Side-chain edits in a minibinder against a DUF433 domain-containing protein

The starting design was a 74-residue minibinder, modelled as three helices lying against a largely helical surface of a DUF433 domain-containing protein.

Target sequence: MRCWRGSLASALRCRVIHCRIVADMASVQKSMRIRRETLRAIEQLGSEEGLDFSATANQLLEEAVRMRRCPGIVFTHGPSGRRATVAGTGLDVWEIVATYHGLGRSERRLRRAYDWLTEPQLRAALAYYAQYPDEVDARLRREASLSAASLERHHPALVVRARRPPRR

Starting design: MEKILAKFLFQLLFMRSRFKKGNEKKAYKMFEIIMDQFEEEMKKKGVSPEDIKESKKLLEEFWNYLAEEAKKEK

Here is the predicted structure of the unmutated complex.
């Protein structure tokens, strides 16, 4: 039963309408023909990750588009799902960006810190960040939160010393 | 100062995942570069030289702790 008058039910109905509009903007239906061998490969990948066909296909298509836009980036499977990495390095984009921020956003210092990586490899990570900053920033916030919790649990004395006010 | 120090403590913790056997030289070089940046940011905020020295010692103690923990994970 829908309730549109000023009540908790009315507030919930407004949120439901908003969610439907966002969902309609987030996905659309398209028909396509898929080669039989490709279809079987997609289904096998989905089975390995516990995903249905739609989720698997969307992930593959989005990653393919991102790799075309961001040369030198590939996607790997990790504990938190798929993540962007710099091809051939084993380094996640978010890790390189975290170091970049810690070095005052200096590309020169970043190259010194990662002197075994090529300039195109480092540039690939920064270019991916420029294209998908919300994703990378969200990952950085998550990793910082996990690191803060770990520091509190395992190094409480350091946390206390770090929180001391300046002597003056 | 607390915000800057916390930022760099987290930076060092992020670096722990990069310490594999055989990467100690690269890790130390990166640590030195990060410590230079830390000192620069503290100076920009007008932190006293004594407080900067104390904070650097704390970061160095943490770095040494992380290096010792990496040996145990082998």
């Amino acid at each position: 039963m829908r309730c549109w008058r000023g009540s908790l039910a009315s507030a919930l109905r407004c949120r439901v309408i908003h969610c439907r509009i966002v969902a309609d903007m987030a996905s659309v239906q398209k028909s396509m023909r898929i080669r039989r061998e490709t279809l079987r490969a997609i289904e096998q990948l989905g089975s390995e990750e516990g995903l249905d066909f739609s989720a698997t296909a969307n992930q593959l298509l989005e990653e393919a588009v991102r790799m075309r836009r961001c040369p030198g980036i590939v996607f790997t499977h990790g504990p938190s799902g798929r993540r962007a990495t710099v091809a051939g390095t084993g380094l996640d984009v978010w890790e390189i960006v975290a170091t970049y921020h810690g070095l005052g956003r200096s590309e020169r210092r970043l190259r010194r810190a990662y002197d075994w990586l090529t300039e195109p490899q480092l540039r690939a990570a920064l270019a991916y960040y420029a294209q998908y900053p919300d994703e990378v920033d969200a990952r950085l916030r998550r990793e910082a939160s996990l690191s803060a919790a770990s520091l509190e649990r395992h190094h409480p004395a350091l946390v206390v010393r770090a929180r001391r006010p300046p002597r003056r | 100062m607390e915000k800057i120090l916390a930022k760099f403590l987290f930076q060092l913790l992020f670096m722990r995942s990069r310490f594999k056997k055989g990467n100690e030289k690269k890790a130390y070089k990166m640590f030195e570069i990060i410590m230079d940046q830390f000192e620069e940011e503290m100076k920009k905020k007008g932190v006293s030289p004594e407080d900067i020295k104390e904070s650097k010692k704390l970061l160095e103690e943490f770095w040494n702790y992380l290096a010792e923990e990496a040996k145990k994970e082998k």

In the binder's first helix, F10 lay against target A148 and L151, and F14 against target W94, A98, E143 and A144. The second helix set I33 on target L103, R112 and A113, with salt bridges to either side. The third laid L58, F62 and Y65 along the target's L151 to R161 stretch.

Every structure and every verdict on binding here came from computation, not experiment. Each candidate was made from, and compared with, the best design so far, called the baseline. Edits always refer to binder residues.

F62Y left the ranking about where it was. Tyrosine rested on target L151 and L158 just as phenylalanine had, suggesting that the ring did the work and the added hydroxyl was merely tolerated. The baseline kept F62.

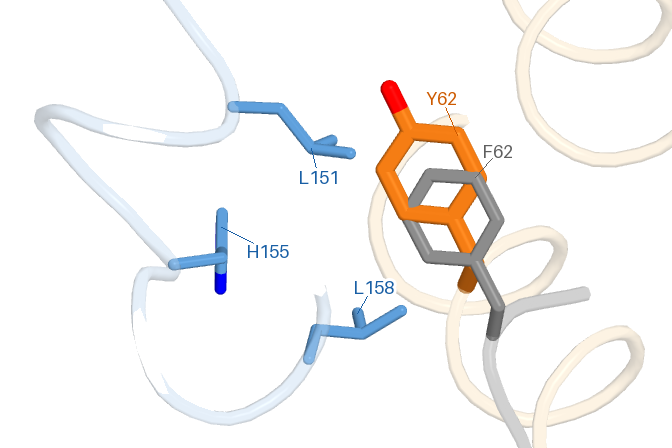
F62Y beside target L151, H155 and L158, with the old side chain in gray, the new one in orange and target residues in blue. Here and below, any dashes link polar atoms that lie close in one sampled model; a bond that most other predictions lack is treated as absent in the text.

I33Q ranked lower and was dropped. Isoleucine had fitted against target L103, R112 and A113, whereas the glutamine candidate could not be placed on the target with confidence. A polar amide was probably a poor substitute on this patch, where even an arginine can offer a hydrocarbon stem for packing.

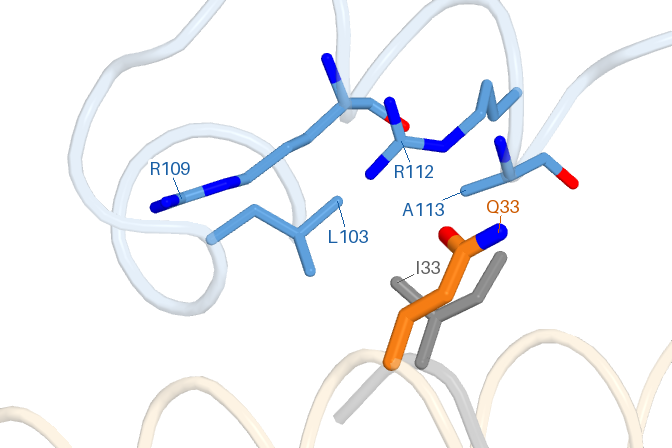
I33Q with target L103, R109, R112 and A113.

A6M was predicted to improve binding and became the baseline. Alanine had made no steady contact, while the longer, flexible methionine just reached target L151 and A162. Elsewhere, binder L13 gained contact with target L151 and binder E2 formed a salt bridge with target R163, although binder S17 lost its hydrogen bond to target E95. With so light a touch from methionine, the benefit may have been partly indirect.

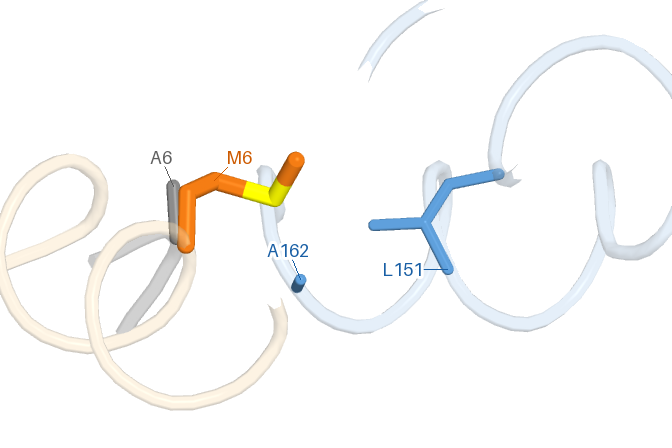
A6M with target L151 and A162.

With I33F, the design ranked lower, and isoleucine stayed. Its packing on target L103, R112 and A113 gave way to a complex too uncertain to interpret. Phenylalanine is also hydrophobic, so the site appeared to select for size or shape as well.

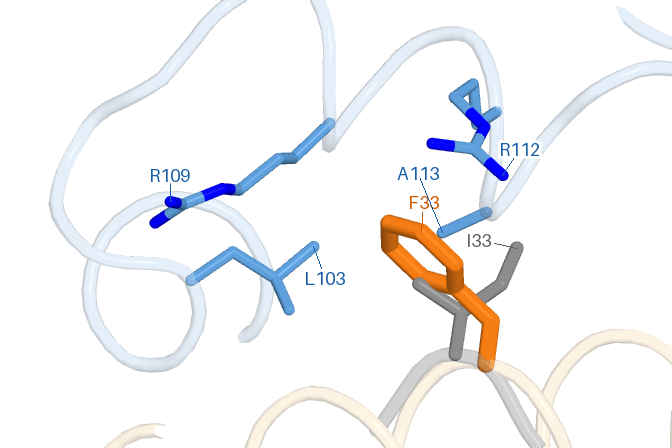
I33F shown against target L103, R109, R112 and A113.

Q37E was predicted to impair binding and was not kept. Glutamate preserved the contact with target L103 and turned glutamine's hydrogen bond to target R109 into a salt bridge. That apparent gain did not explain the outcome. Possibly a charge was costly to shield from water beside a leucine, especially as binder E40 already paired with the same arginine.

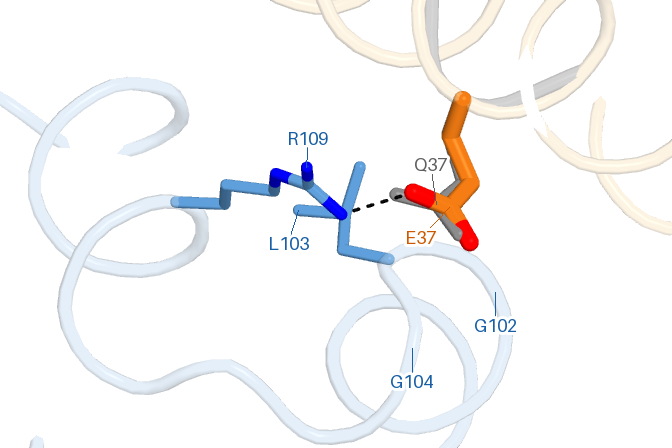
Q37E with target G102, L103, G104 and R109.

Q11R + K26I ranked far lower and was discarded. In the baseline, binder Q11 lay against target G102 and binder K26 against target W116, but the candidate had no reliable docked arrangement. Arginine could have crowded the first site, or the shorter isoleucine could have lost lysine's reach to the tryptophan. The two effects could not be separated.

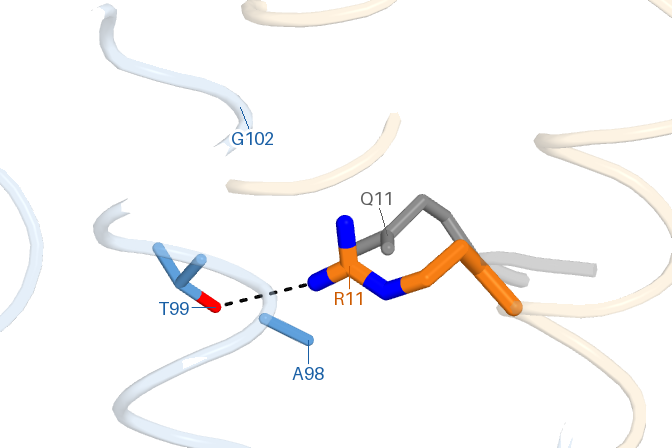
Q11R with target A98, T99 and G102.

Y65L made little difference to predicted binding, and tyrosine was retained. Its ring had rested on target H155, while leucine only grazed H155 and L158. Binder L58 also picked up target A162. Close aromatic packing at position 65 therefore seemed dispensable.

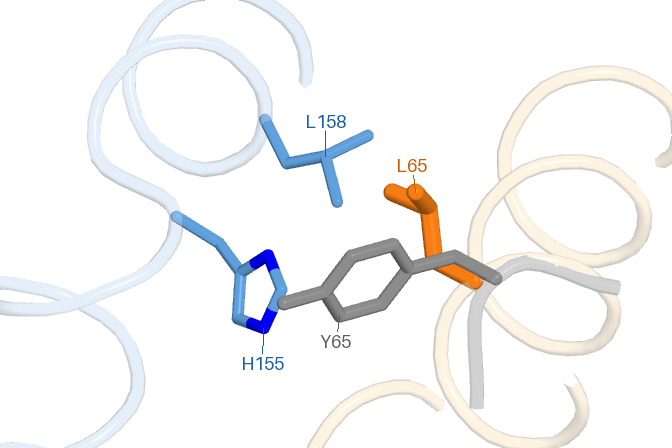
Y65L beside target H155 and L158.

F10L + R18Q ranked higher, and both edits entered the baseline. Leucine kept phenylalanine's contacts with target S147, A148 and L151 but gave up A144, which binder F14 now touched. Glutamine still lay against target Y114, without arginine's hydrogen bond. A smaller residue at position 10 may have let its neighbour settle, but neither edit was tried alone, so the credit belonged to the pair.

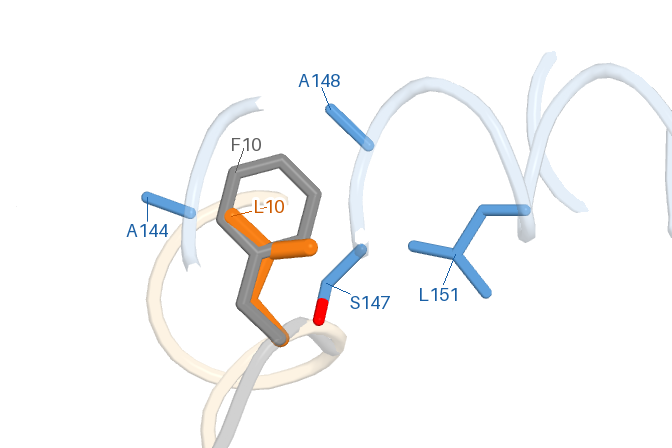
F10L with target A144, S147, A148 and L151.

After L10T, the ranking was essentially unchanged, so leucine remained. Threonine touched target A144 and S147, where leucine had covered S147, A148 and L151. The site evidently accommodated a small, partly polar residue with a shifted footprint.

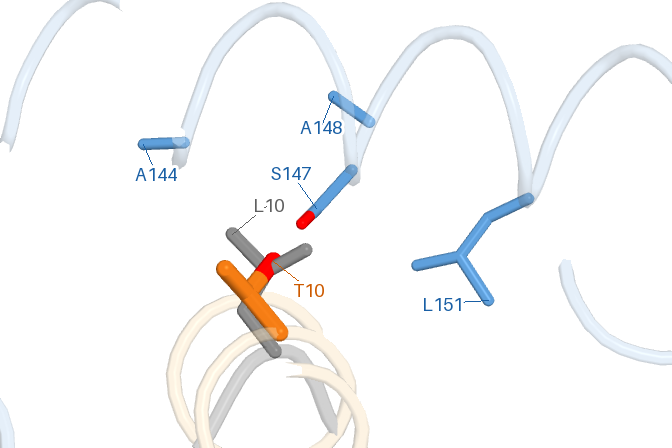
L10T against target A144, S147, A148 and L151.

L13H + D36E was predicted to improve binding, and the pair was carried forward. Histidine gave up leucine's contact with target L151 but stayed against S147 and added a hydrogen bond to it. Aspartate at position 36 had lacked a steady partner, whereas glutamate, one methylene longer, formed a salt bridge with target R112. Either new polar link, or both, could have outweighed the losses, which included the salt bridge from binder E2 to target R163.

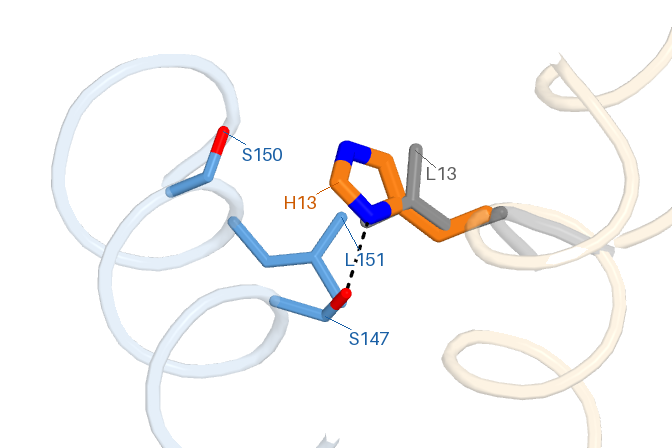
L13H with target S147, S150 and L151.

Q37N ranked lower and was set aside. Asparagine retained the contact with target L103 and the hydrogen bond to R109, and it added packing on R109 and a hydrogen bond to the backbone of target G102. These contacts gave no reason for the drop. Taken with Q37E, the result suggested that both glutamine's length and its neutral amide mattered.

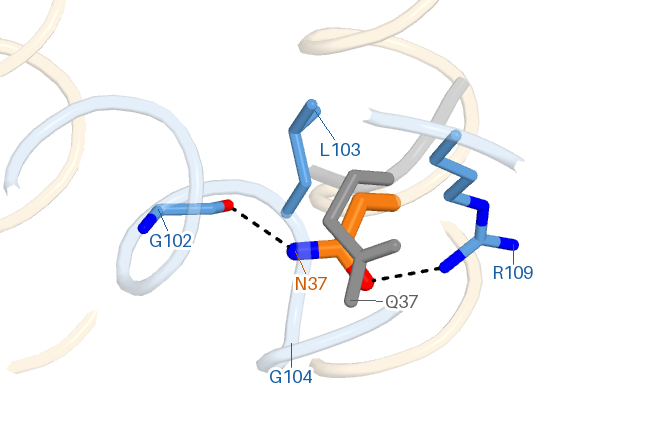
Q37N beside target G102, L103, G104 and R109.

For Q11E, the prediction was impaired binding, and glutamine stayed. In this baseline it hydrogen-bonded to target T99. Glutamate lay against target G102 without that bond, and binder I34 lost contact with target L103. An amide can donate a hydrogen bond and a carboxylate cannot, which may account for the difference.

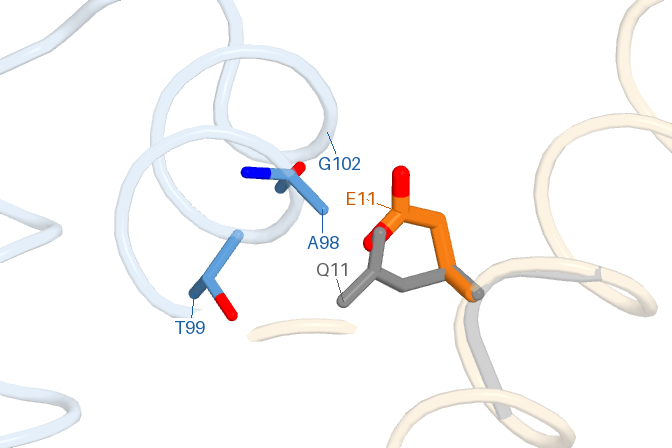
Q11E with target A98, T99 and G102.

I33T + L58F ranked lower, and neither edit was kept. Threonine still touched target L103 and A113 but exchanged R112 for R109. Phenylalanine added target A162 to leucine's contacts with L158 and R161. Among other shifts, binder F14 lost target W94 and binder F62 lost target H155. A cost from replacing I33 would fit the earlier candidates, although the bulkier residue at position 58 could also have contributed.

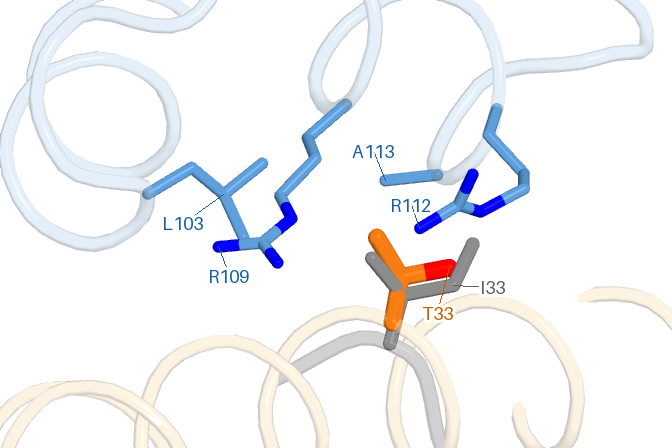
I33T with target L103, R109, R112 and A113.

K29N had no clear effect on predicted binding, and the baseline kept lysine. The packing and salt bridge with target D115 were replaced by a hydrogen bond to the backbone of target R112, while binder I33 gained contact with target R109. Either the salt bridge contributed little or the new contacts made up for it.

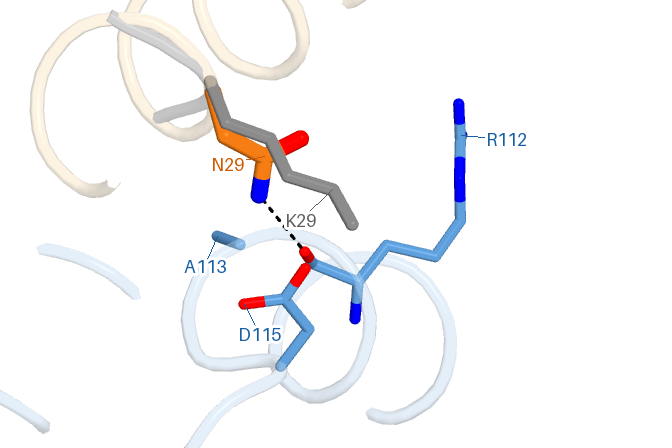
K29N with target R112, A113 and D115.

F14V was predicted to impair binding and went no further. Phenylalanine had spanned target W94, A98, E143, A144 and S147, but valine reached only W94 and E95. Binder L10 also traded target S147 and A148 for A98. The large ring apparently bridged two target helices in a way that a short side chain could not.

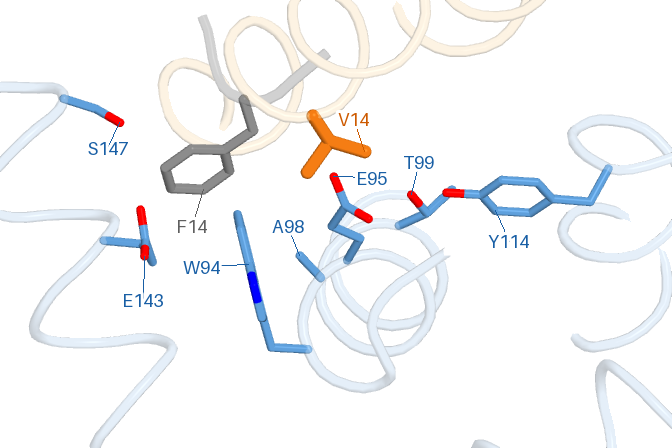
F14V among target W94, E95, A98, T99, Y114, E143 and S147.

The F62P candidate ranked lower and was not adopted. Of the ring's contacts with target L151, H155 and L158, proline kept only L158. Proline also lacks the backbone NH that a helix uses for hydrogen bonding, so distortion of the binder's third helix may have compounded the lost packing.

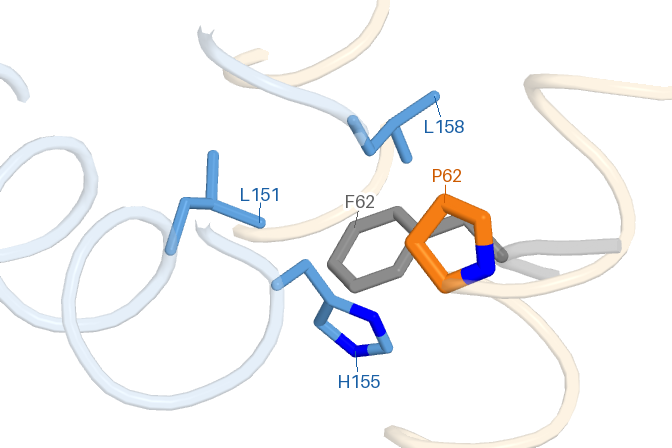
F62P against target L151, H155 and L158.

F14T + F62L ranked far lower, leaving the baseline as it was. Threonine touched target W94 and E95 and hydrogen-bonded to T99, but lost phenylalanine's contacts with A98, E143, A144 and S147. Leucine held target L151 while losing H155 and L158. Removing both rings probably cost more packing than new polar contacts could repay, though the share of each edit was unknown.

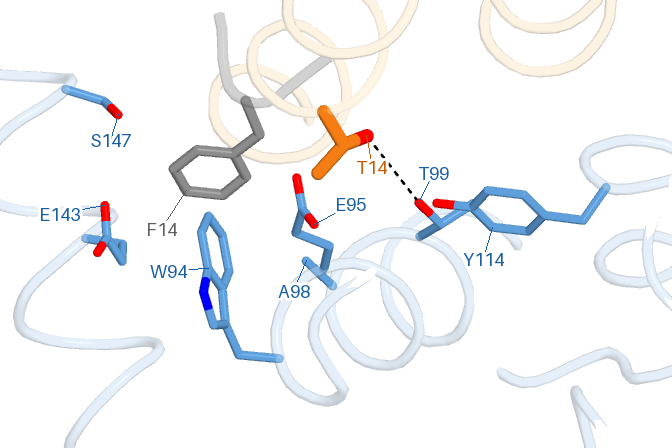
F14T among target W94, E95, A98, T99, Y114, E143 and S147.

L10I ranked higher and became the baseline. Isoleucine touched target A144 and S147 in place of leucine's S147, A148 and L151, and binder F14 lost its contact with S147. Threonine, which also branches close to the backbone, had made the same contacts without a gain in an earlier baseline. Isoleucine may have combined that shape with more nonpolar surface, but the contacts alone did not explain its advantage.

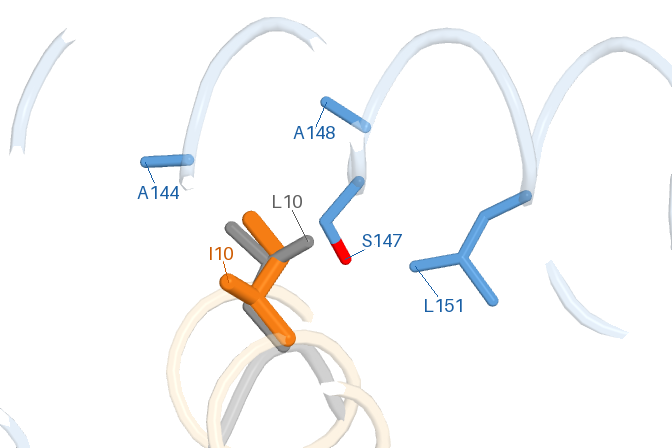
L10I with target A144, S147, A148 and L151.

This last baseline was the best design overall. It carried A6M + F10I + L13H + R18Q + D36E, ranked far higher than the start, and had a confidently predicted interface.

Final design: MEKILMKFLIQLHFMRSQFKKGNEKKAYKMFEIIMEQFEEEMKKKGVSPEDIKESKKLLEEFWNYLAEEAKKEK

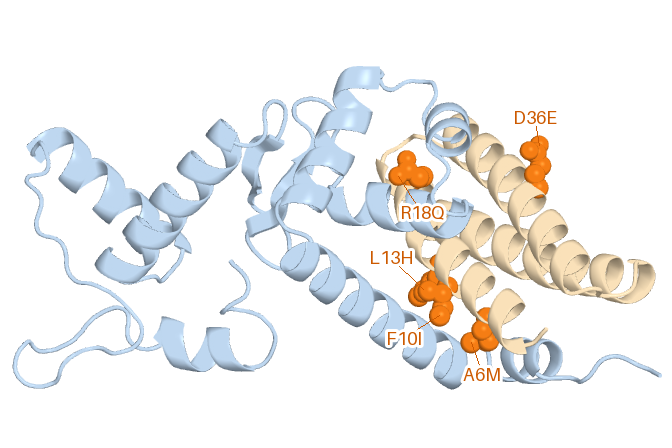
The final complex, with the target in pale blue, the binder in pale orange and the side chains that differ from the start as orange spheres.

For this target, the predictions favored a binder built around three nonpolar anchors. Position 14 called for a large ring against target W94, A98, E143 and A144. Position 33 was best served by isoleucine on target L103, R112 and A113. Position 62 suited phenylalanine or tyrosine over target L151 and L158. Beside these anchors, isoleucine at position 10 and methionine at position 6 each improved predicted binding.

Among the binder's polar residues, the predictions favored neutral glutamines at position 11, near target T99, and position 37, between target L103 and R109. H13 facing target S147 and E36 facing target R112 were favored as a pair, while positions 29 and 65 tolerated the substitutions tried. The changes to avoid were shrinking the ring at 14, proline at 62, a polar or aromatic residue at 33, an acid at 11 or 37, and a shorter amide at 37, even when the model showed a new salt bridge or hydrogen bond.